# Reading a nanobody's interface with a MiaE-like protein

The target is a tRNA-(MS[2]IO[6]A)-hydroxylase (MiaE)-like protein, or possibly one domain of it. The site spans helical surfaces and an adjoining loop. Every structure here is computed, and each effect on binding is inferred from those models rather than measured.

Target sequence: MARWFARRRRPGTQTPRLRSREDAVQATRVDLHELAPSTADYLGQVAQLQLGFFMTLSFAVEHAPNDADRETVAEAAATALRKHQALLAWLRRTSDDPGAVLEPYARTRDEFQAILRTGTWDELLLGVLVARGFLDEFFAQLARGLDGADARDLAAIVAPGPEEDPLVGILHRVIATHPERASTLAMWGRRLLGDTMLVARSALVTESKALPDDARVEPVYTELIANHTRRMDALGLTA

Starting nanobody: DVQLQASGGGSVQAGGSLRLSCVASQNIDSFYFMGWYRQVPGSQRERVALIFLDNLNYAGSVEGRFTISRDNAKNSIYLQMNNLKPEDSAVYYCRALGDDDYWGQGTQVTVSS

Modelled complex:
Amino acid sequence: MARWFARRRRPGTQTPRLRSREDAVQATRVDLHELAPSTADYLGQVAQLQLGFFMTLSFAVEHAPNDADRETVAEAAATALRKHQALLAWLRRTSDDPGAVLEPYARTRDEFQAILRTGTWDELLLGVLVARGFLDEFFAQLARGLDGADARDLAAIVAPGPEEDPLVGILHRVIATHPERASTLAMWGRRLLGDTMLVARSALVTESKALPDDARVEPVYTELIANHTRRMDALGLTA
Amino acid sequence: DVQLQASGGGSVQAGGSLRLSCVASQNIDSFYFMGWYRQVPGSQRERVALIFLDNLNYAGSVEGRFTISRDNAKNSIYLQMNNLKPEDSAVYYCRALGDDDYWGQGTQVTVSS
């Protein structure tokens, strides 16, 4: 089992929840330096995740129901590809063997990509919106914990842009046109958030090399979950 | 071979403004990101501002005072520096990451109190 999916949410594990709006703001005070992987492990994981988003969105481009949506999804794919290329250029500057840094994370990329592609076209787009929205922000915040001044510039490459994700417009129209889809999409989004949080947790380092327990990661997740809720609310979907 | 030409430095009194320019020898759309860094002698270069796609990133010490922008038609990025302080004195370098990591020669900014 790939490390991203080595563990489902166990019985008795507390579901991450916002304690209050003050707690959500304070979650950004967690010292990410203690949780960040090496810069090489960071680059390998994030470069492979961005390539996976590109591959999944490229599949969605091919299967788009019309050319307007195809163009929108192609732009989303292009953003993921540009992030991958910038991370790979960074890696080539800092490593003699970029392939060796990337290779350990290829299977996990493929396994997560396979999960994203299990549903219908609209479910695939929602899954990418959920996963990319969460992971781009998570890894941008995690980059602040990396050693070296240049490593922190990686946050600027990975972070979501200030503009609304282009997939939101498509999904809003799909839900408005087919309101019977809302329940299924909401359920899918909640499932994908769970899988996405396992991927994010697997990137964190502990002294024992074991995955951190929920109490250590909960403050990191509080702001990210709030932002996920806002993205789902924008679509009229319950988080 | 990529050339980055930084210009616009100079001497100014505290509270003043300067505008830095960096002209690239090729289309700046071909770079993954571009930005401005600065260095005081004896210190490491520090990030001042970066552009990646539509994402703008600023050092905390300059946020609200400096604005990075680009003009694709002129293959240029700019740094508008307002309300300058003596601690902003440094050599400012333009950077572009593409197939390789490119740096300009730098332009001196001196802010007197």

Numbering runs sequentially along each chain, not by an antibody scheme. Each step mutates the baseline, the best binder so far.

## Step 1: F52K

Q: Is predicted binding impaired by F52K?

A: Yes, severely. In the baseline, the binder's F52 in CDR2 rests against target K83, A86 and I157. With lysine, no reliable pose emerges. A positive charge probably suits neither the nonpolar patch nor the neighboring target K83.

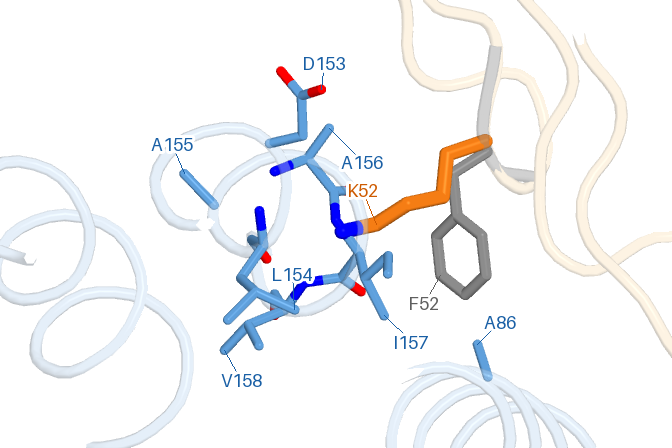
F52K laid onto the earlier pose near target A86, D153 and I157, with the old side chain gray, the new one orange and target residues blue. Each close-up shows one of several predicted models, with close polar atoms joined by dashes; some don't hold up in repeat predictions, and the text doesn't count them.

## Step 2: F52L

Q: How would modelled binding shift if the binder took on F52L?

A: It would likely weaken sharply. Leucine keeps the position hydrophobic, yet this variant cannot be placed with confidence either. Together with step 1, this suggests that the patch at target K83, A86 and I157 needs the ring's size or flat shape.

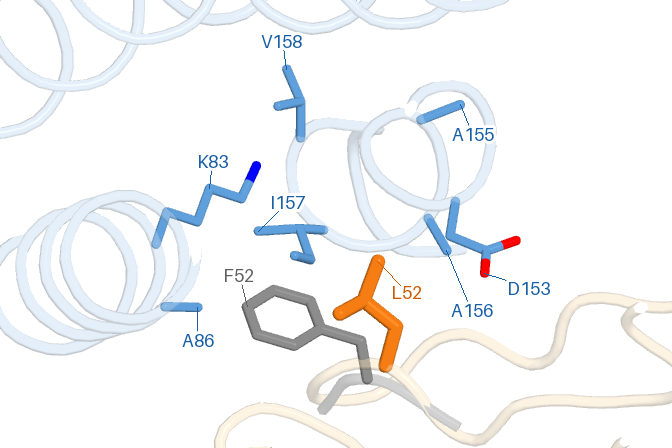
F52L laid onto the earlier pose near target K83, A86 and I157.

## Step 3: L97F

Q: Does the L97F variant show enhanced predicted affinity over the baseline?

A: Yes, greatly enhanced. In CDR3, leucine touches target A89 and W90; phenylalanine keeps both and reaches R93. A broad ring plausibly fits well against tryptophan and arginine. Binder D100 also gains a salt bridge to target R93, while binder L50 shifts from target D153 to A156. L97F joins the baseline.

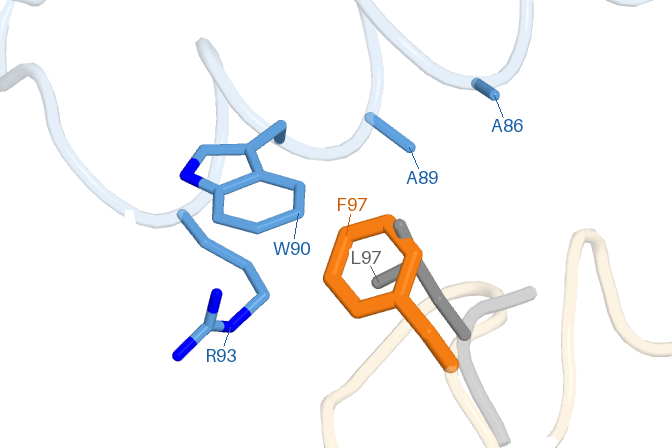
L97F beside target A86, A89, W90 and R93.

## Step 4: Y32V/F33M

Q: How does Y32V/F33M look for predicted binding?

A: Very poor; binding deteriorates and the pose becomes uncertain. In the baseline's CDR1, Y32 covers target Q85, A86 and A89, while F33 meets target W90 and I157. Valine may be too short to replace tyrosine, but the two mutations' effects cannot be separated.

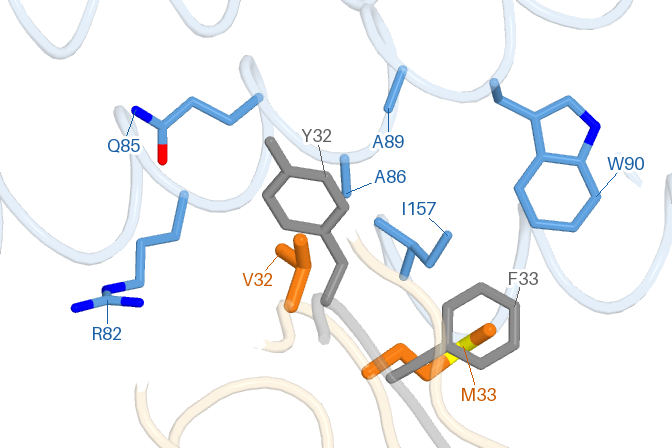
Y32V/F33M near target Q85, A86, A89, W90 and I157.

## Step 5: L53F

Q: Rate L53F for predicted binding: helps, hurts, or neutral?

A: Hurts. The binder's L53 in CDR2 lies against target T79 and R82, whereas phenylalanine retains only R82. The rigid ring apparently fits this spot less well than the branched chain.

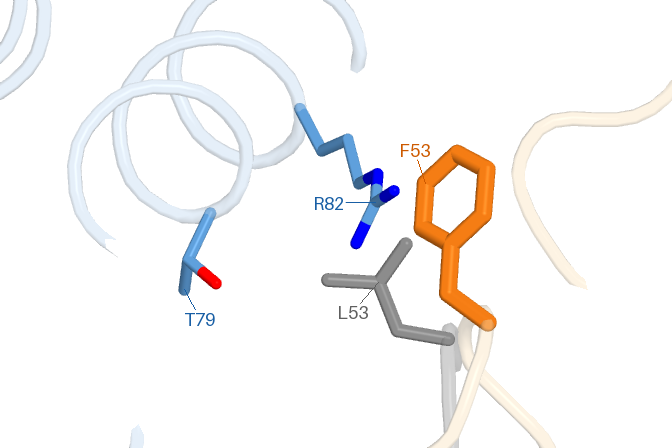
L53F beside target T79 and R82.

## Step 6: D100W

Q: Please excuse the basic question, but what does D100W do to computed affinity?

A: Reduces it. The CDR3 aspartate forms a salt bridge with target R93, and tryptophan finds no lasting contact in exchange. Binder L50 regains target D153, but that seems not to offset the lost charge pair.

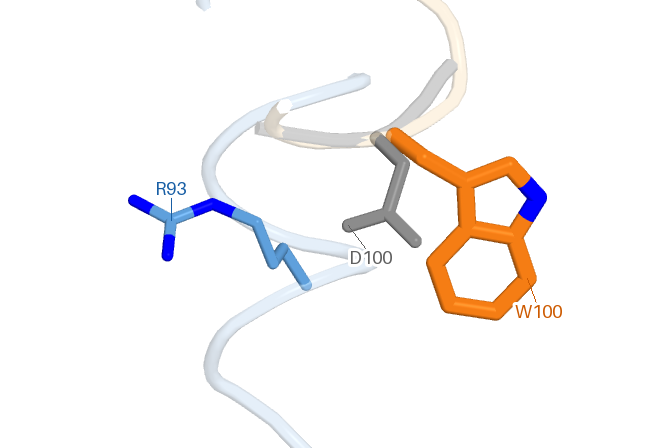
D100W near target R93.

## Step 7: N55L/F97K

Q: Is modelled binding impaired by N55L/F97K?

A: Yes, heavily, and no dependable pose remains. Binder N55 in CDR2 only grazes the target's A159–P162 loop, whereas binder F97 sits against target A89, W90 and R93. Replacing that ring with a positive charge beside arginine is the likelier culprit, though neither mutation is tested alone.

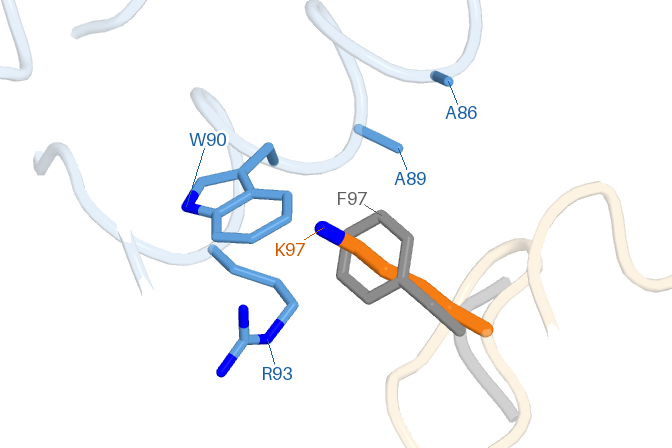
F97K laid onto the earlier pose near target A89, W90 and R93.

## Step 8: F33I

Q: What would happen to predicted binding if the binder took on F33I?

A: It would probably strengthen. Isoleucine keeps phenylalanine's contacts with target W90 and I157, and binder L50 picks up target D153. A more compact hydrophobic side chain may let the surfaces settle together, though the contacts say little about why. F33I is carried forward.

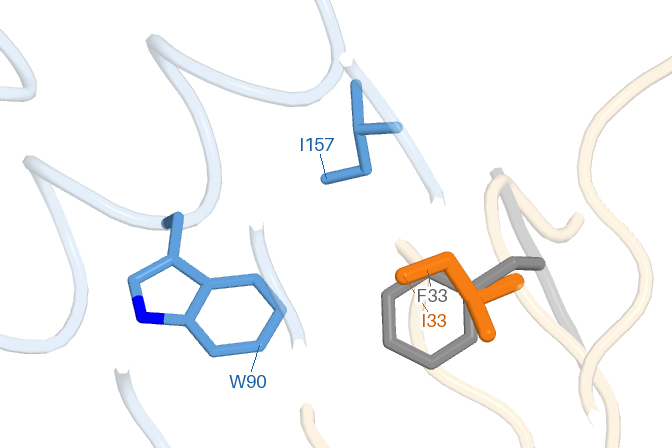
F33I beside target W90 and I157.

## Step 9: Y32K/F52I

Q: Is the Y32K/F52I variant expected to show enhanced affinity over the baseline?

A: No, greatly diminished, with no convincing pose. Binder Y32 now spans target R82, Q85, A86 and A89, and binder F52 spans target R82, K83, A86 and I157. Both rings disappear, and lysine may be repelled by target R82. The result fits steps 1, 2 and 4 but isolates neither mutation.

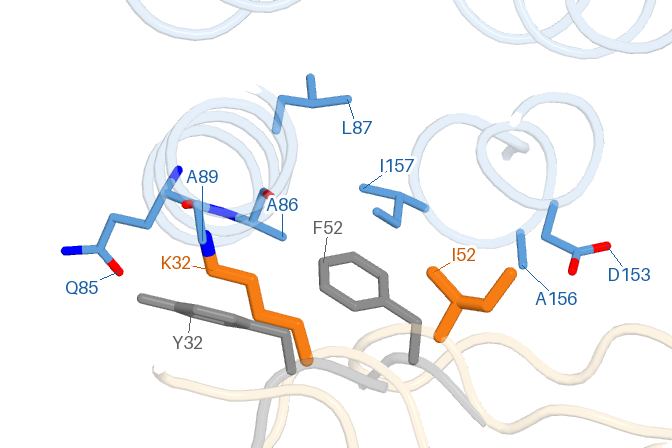
Y32K/F52I laid onto the earlier pose near target Q85, A86, A89 and I157.

## Step 10: L50I/R95K

Q: What is the outlook for binding with L50I/R95K?

A: Poor; predicted binding deteriorates. Isoleucine in CDR2 preserves leucine's contacts with target D153 and A156. In CDR3, lysine loses arginine's salt bridges to target D150 and D153 while staying near the like-charged target R93.

Binder D29 and F31 gain backbone hydrogen bonds to target R82, and binder F52 reaches target A156. However, binder I33, Y37 and N57 lose their packing against target W90, D153 and A156, respectively. The missing salt bridges are a plausible cause, but L50I may contribute.

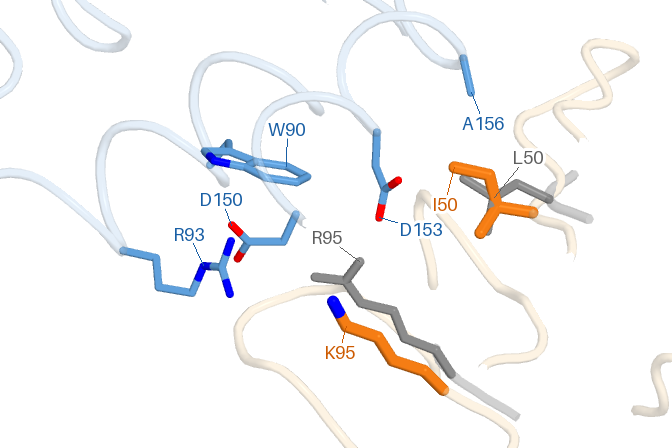
L50I/R95K near target R93, D150, D153 and A156.

## Step 11: D29E

Q: Does D29E help, hurt, or leave predicted binding alone?

A: It is neutral. Either acid at this CDR1 position merely brushes target R82, so the extra length brings no new interaction. The baseline keeps D29.

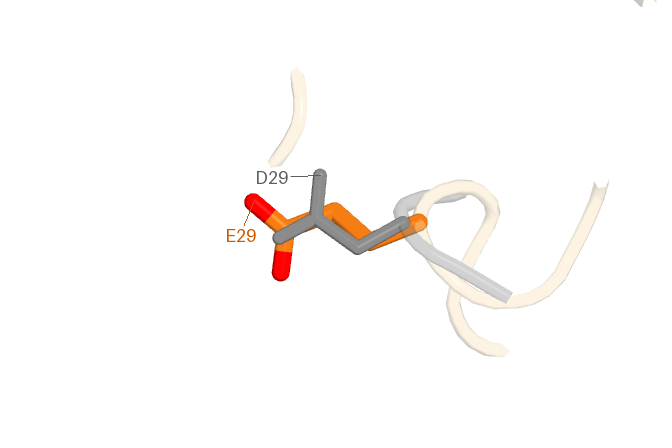
D29E, with no target residue close enough to be drawn.

## Step 12: D29W/D54V

Q: A basic question, perhaps, but what does D29W/D54V do to expected affinity?

A: Reduces it drastically, leaving the pose unresolved. Binder D29 has only glancing contact with target R82, as does binder D54 in CDR2 with target P162. Such light contacts do not explain the loss. Swapping two acids for hydrophobic residues might disturb the binder's loops.

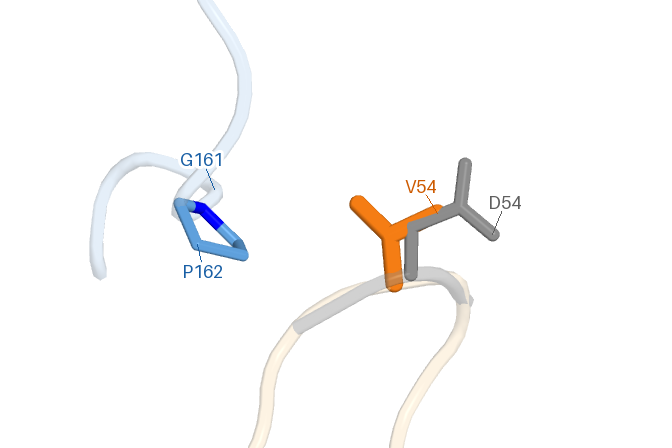
D54V near target G161 and P162.

## Step 13: I33V/D54K

Q: Is computed binding impaired by I33V/D54K?

A: Not at all; it's enhanced. Valine keeps target I157 but gives up W90. Where aspartate hardly reached target P162, lysine lies along P162 and E163 and forms a salt bridge with E163. Binder D29 also gains a backbone hydrogen bond to target R82. Charge complementarity is an appealing explanation, but neither mutation is tested separately. Both enter the baseline.

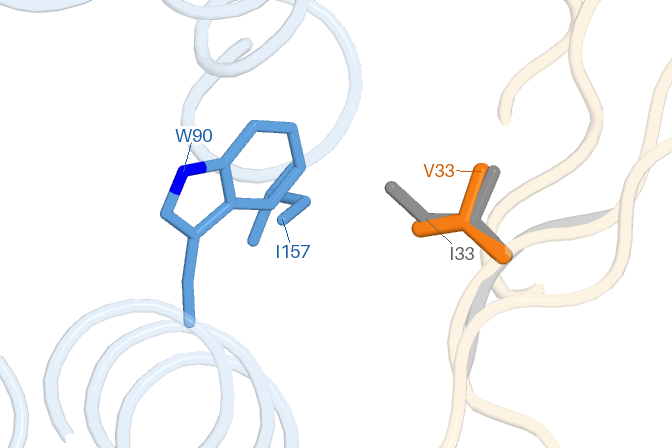
I33V near target W90 and I157.

## Step 14: F31V

Q: How would modelled binding shift with F31V?

A: It would probably not shift. In CDR1, F31 makes a backbone hydrogen bond to target R82; valine instead leans on target Q85 and A86. Binder N55 gains a hydrogen bond to the backbone of target G161, binder R95 a salt bridge to target D153, and binder G98 a backbone hydrogen bond to target R93.

Meanwhile, binder D29 loses its bond to target R82, and binder Y32 leaves target R82 and Q85. Gains and losses appear to cancel, and F31 stays.

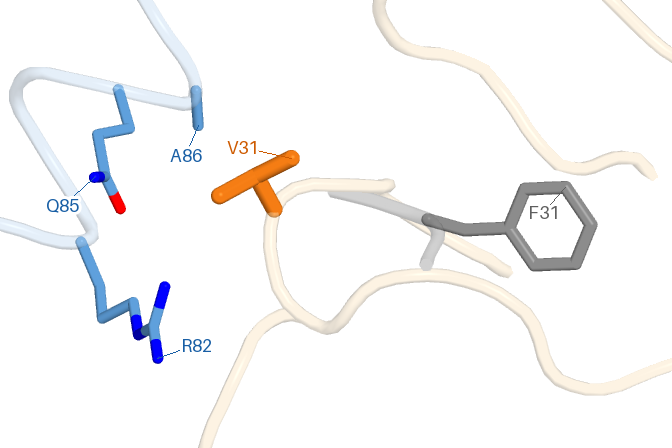
F31V near target R82, Q85 and A86, with the old binder laid onto the new pose.

## Step 15: F97L

Q: Does the F97L variant show enhanced predicted affinity over the baseline?

A: No, diminished. Restoring leucine keeps target W90 but surrenders A89 and R93. Binder D29 and L50 also lose hold of target R82 and D153, respectively. This echoes step 3 in a different background, supporting the ring's value. F97 stays.

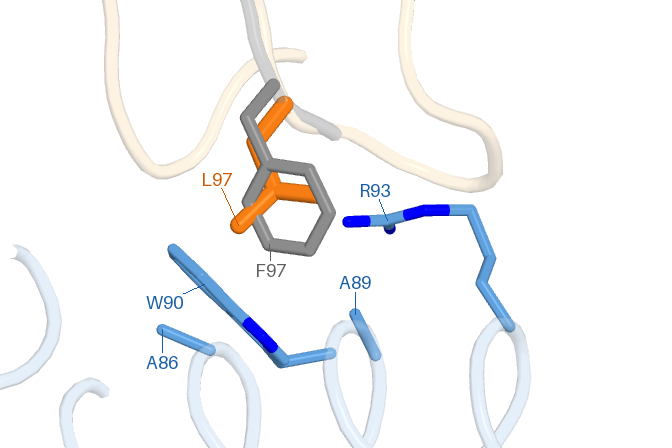
F97L beside target A86, A89, W90 and R93.

## What this target wants

The best design comes from step 13 and carries F33V/D54K/L97F relative to the start. Its predicted binding is far better, and its interface is modelled with confidence.

Final nanobody: DVQLQASGGGSVQAGGSLRLSCVASQNIDSFYVMGWYRQVPGSQRERVALIFLKNLNYAGSVEGRFTISRDNAKNSIYLQMNNLKPEDSAVYYCRAFGDDDYWGQGTQVTVSS

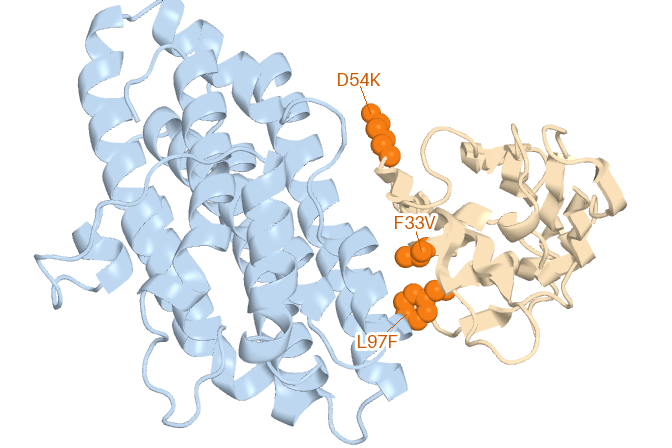
The final complex, with the target pale blue, the binder pale orange and side chains that differ from the start as orange spheres.

The predictions favor aromatic rings at binder positions 52, over target K83, A86 and I157, and 97, against target A89, W90 and R93. Binder Y32 also looks worth keeping, though it is only ever replaced alongside another mutation. Compact aliphatic side chains suit binder position 33, beside target I157, and leucine is preferred to phenylalanine at binder position 53.

Around this core, the models favor matched charges: binder K54 with target E163, binder R47 and R95 with target D153 and D150, and binder D100 and D101 near target R93. The evidence for K54 and R95 comes from paired mutations, and R47 and D101 go untested. Binder positions 29 and 31 tolerate glutamate and valine, respectively.

The predictions argue against removing the core rings, putting lysine in their place, or trading the binder's loop acids for hydrophobic side chains.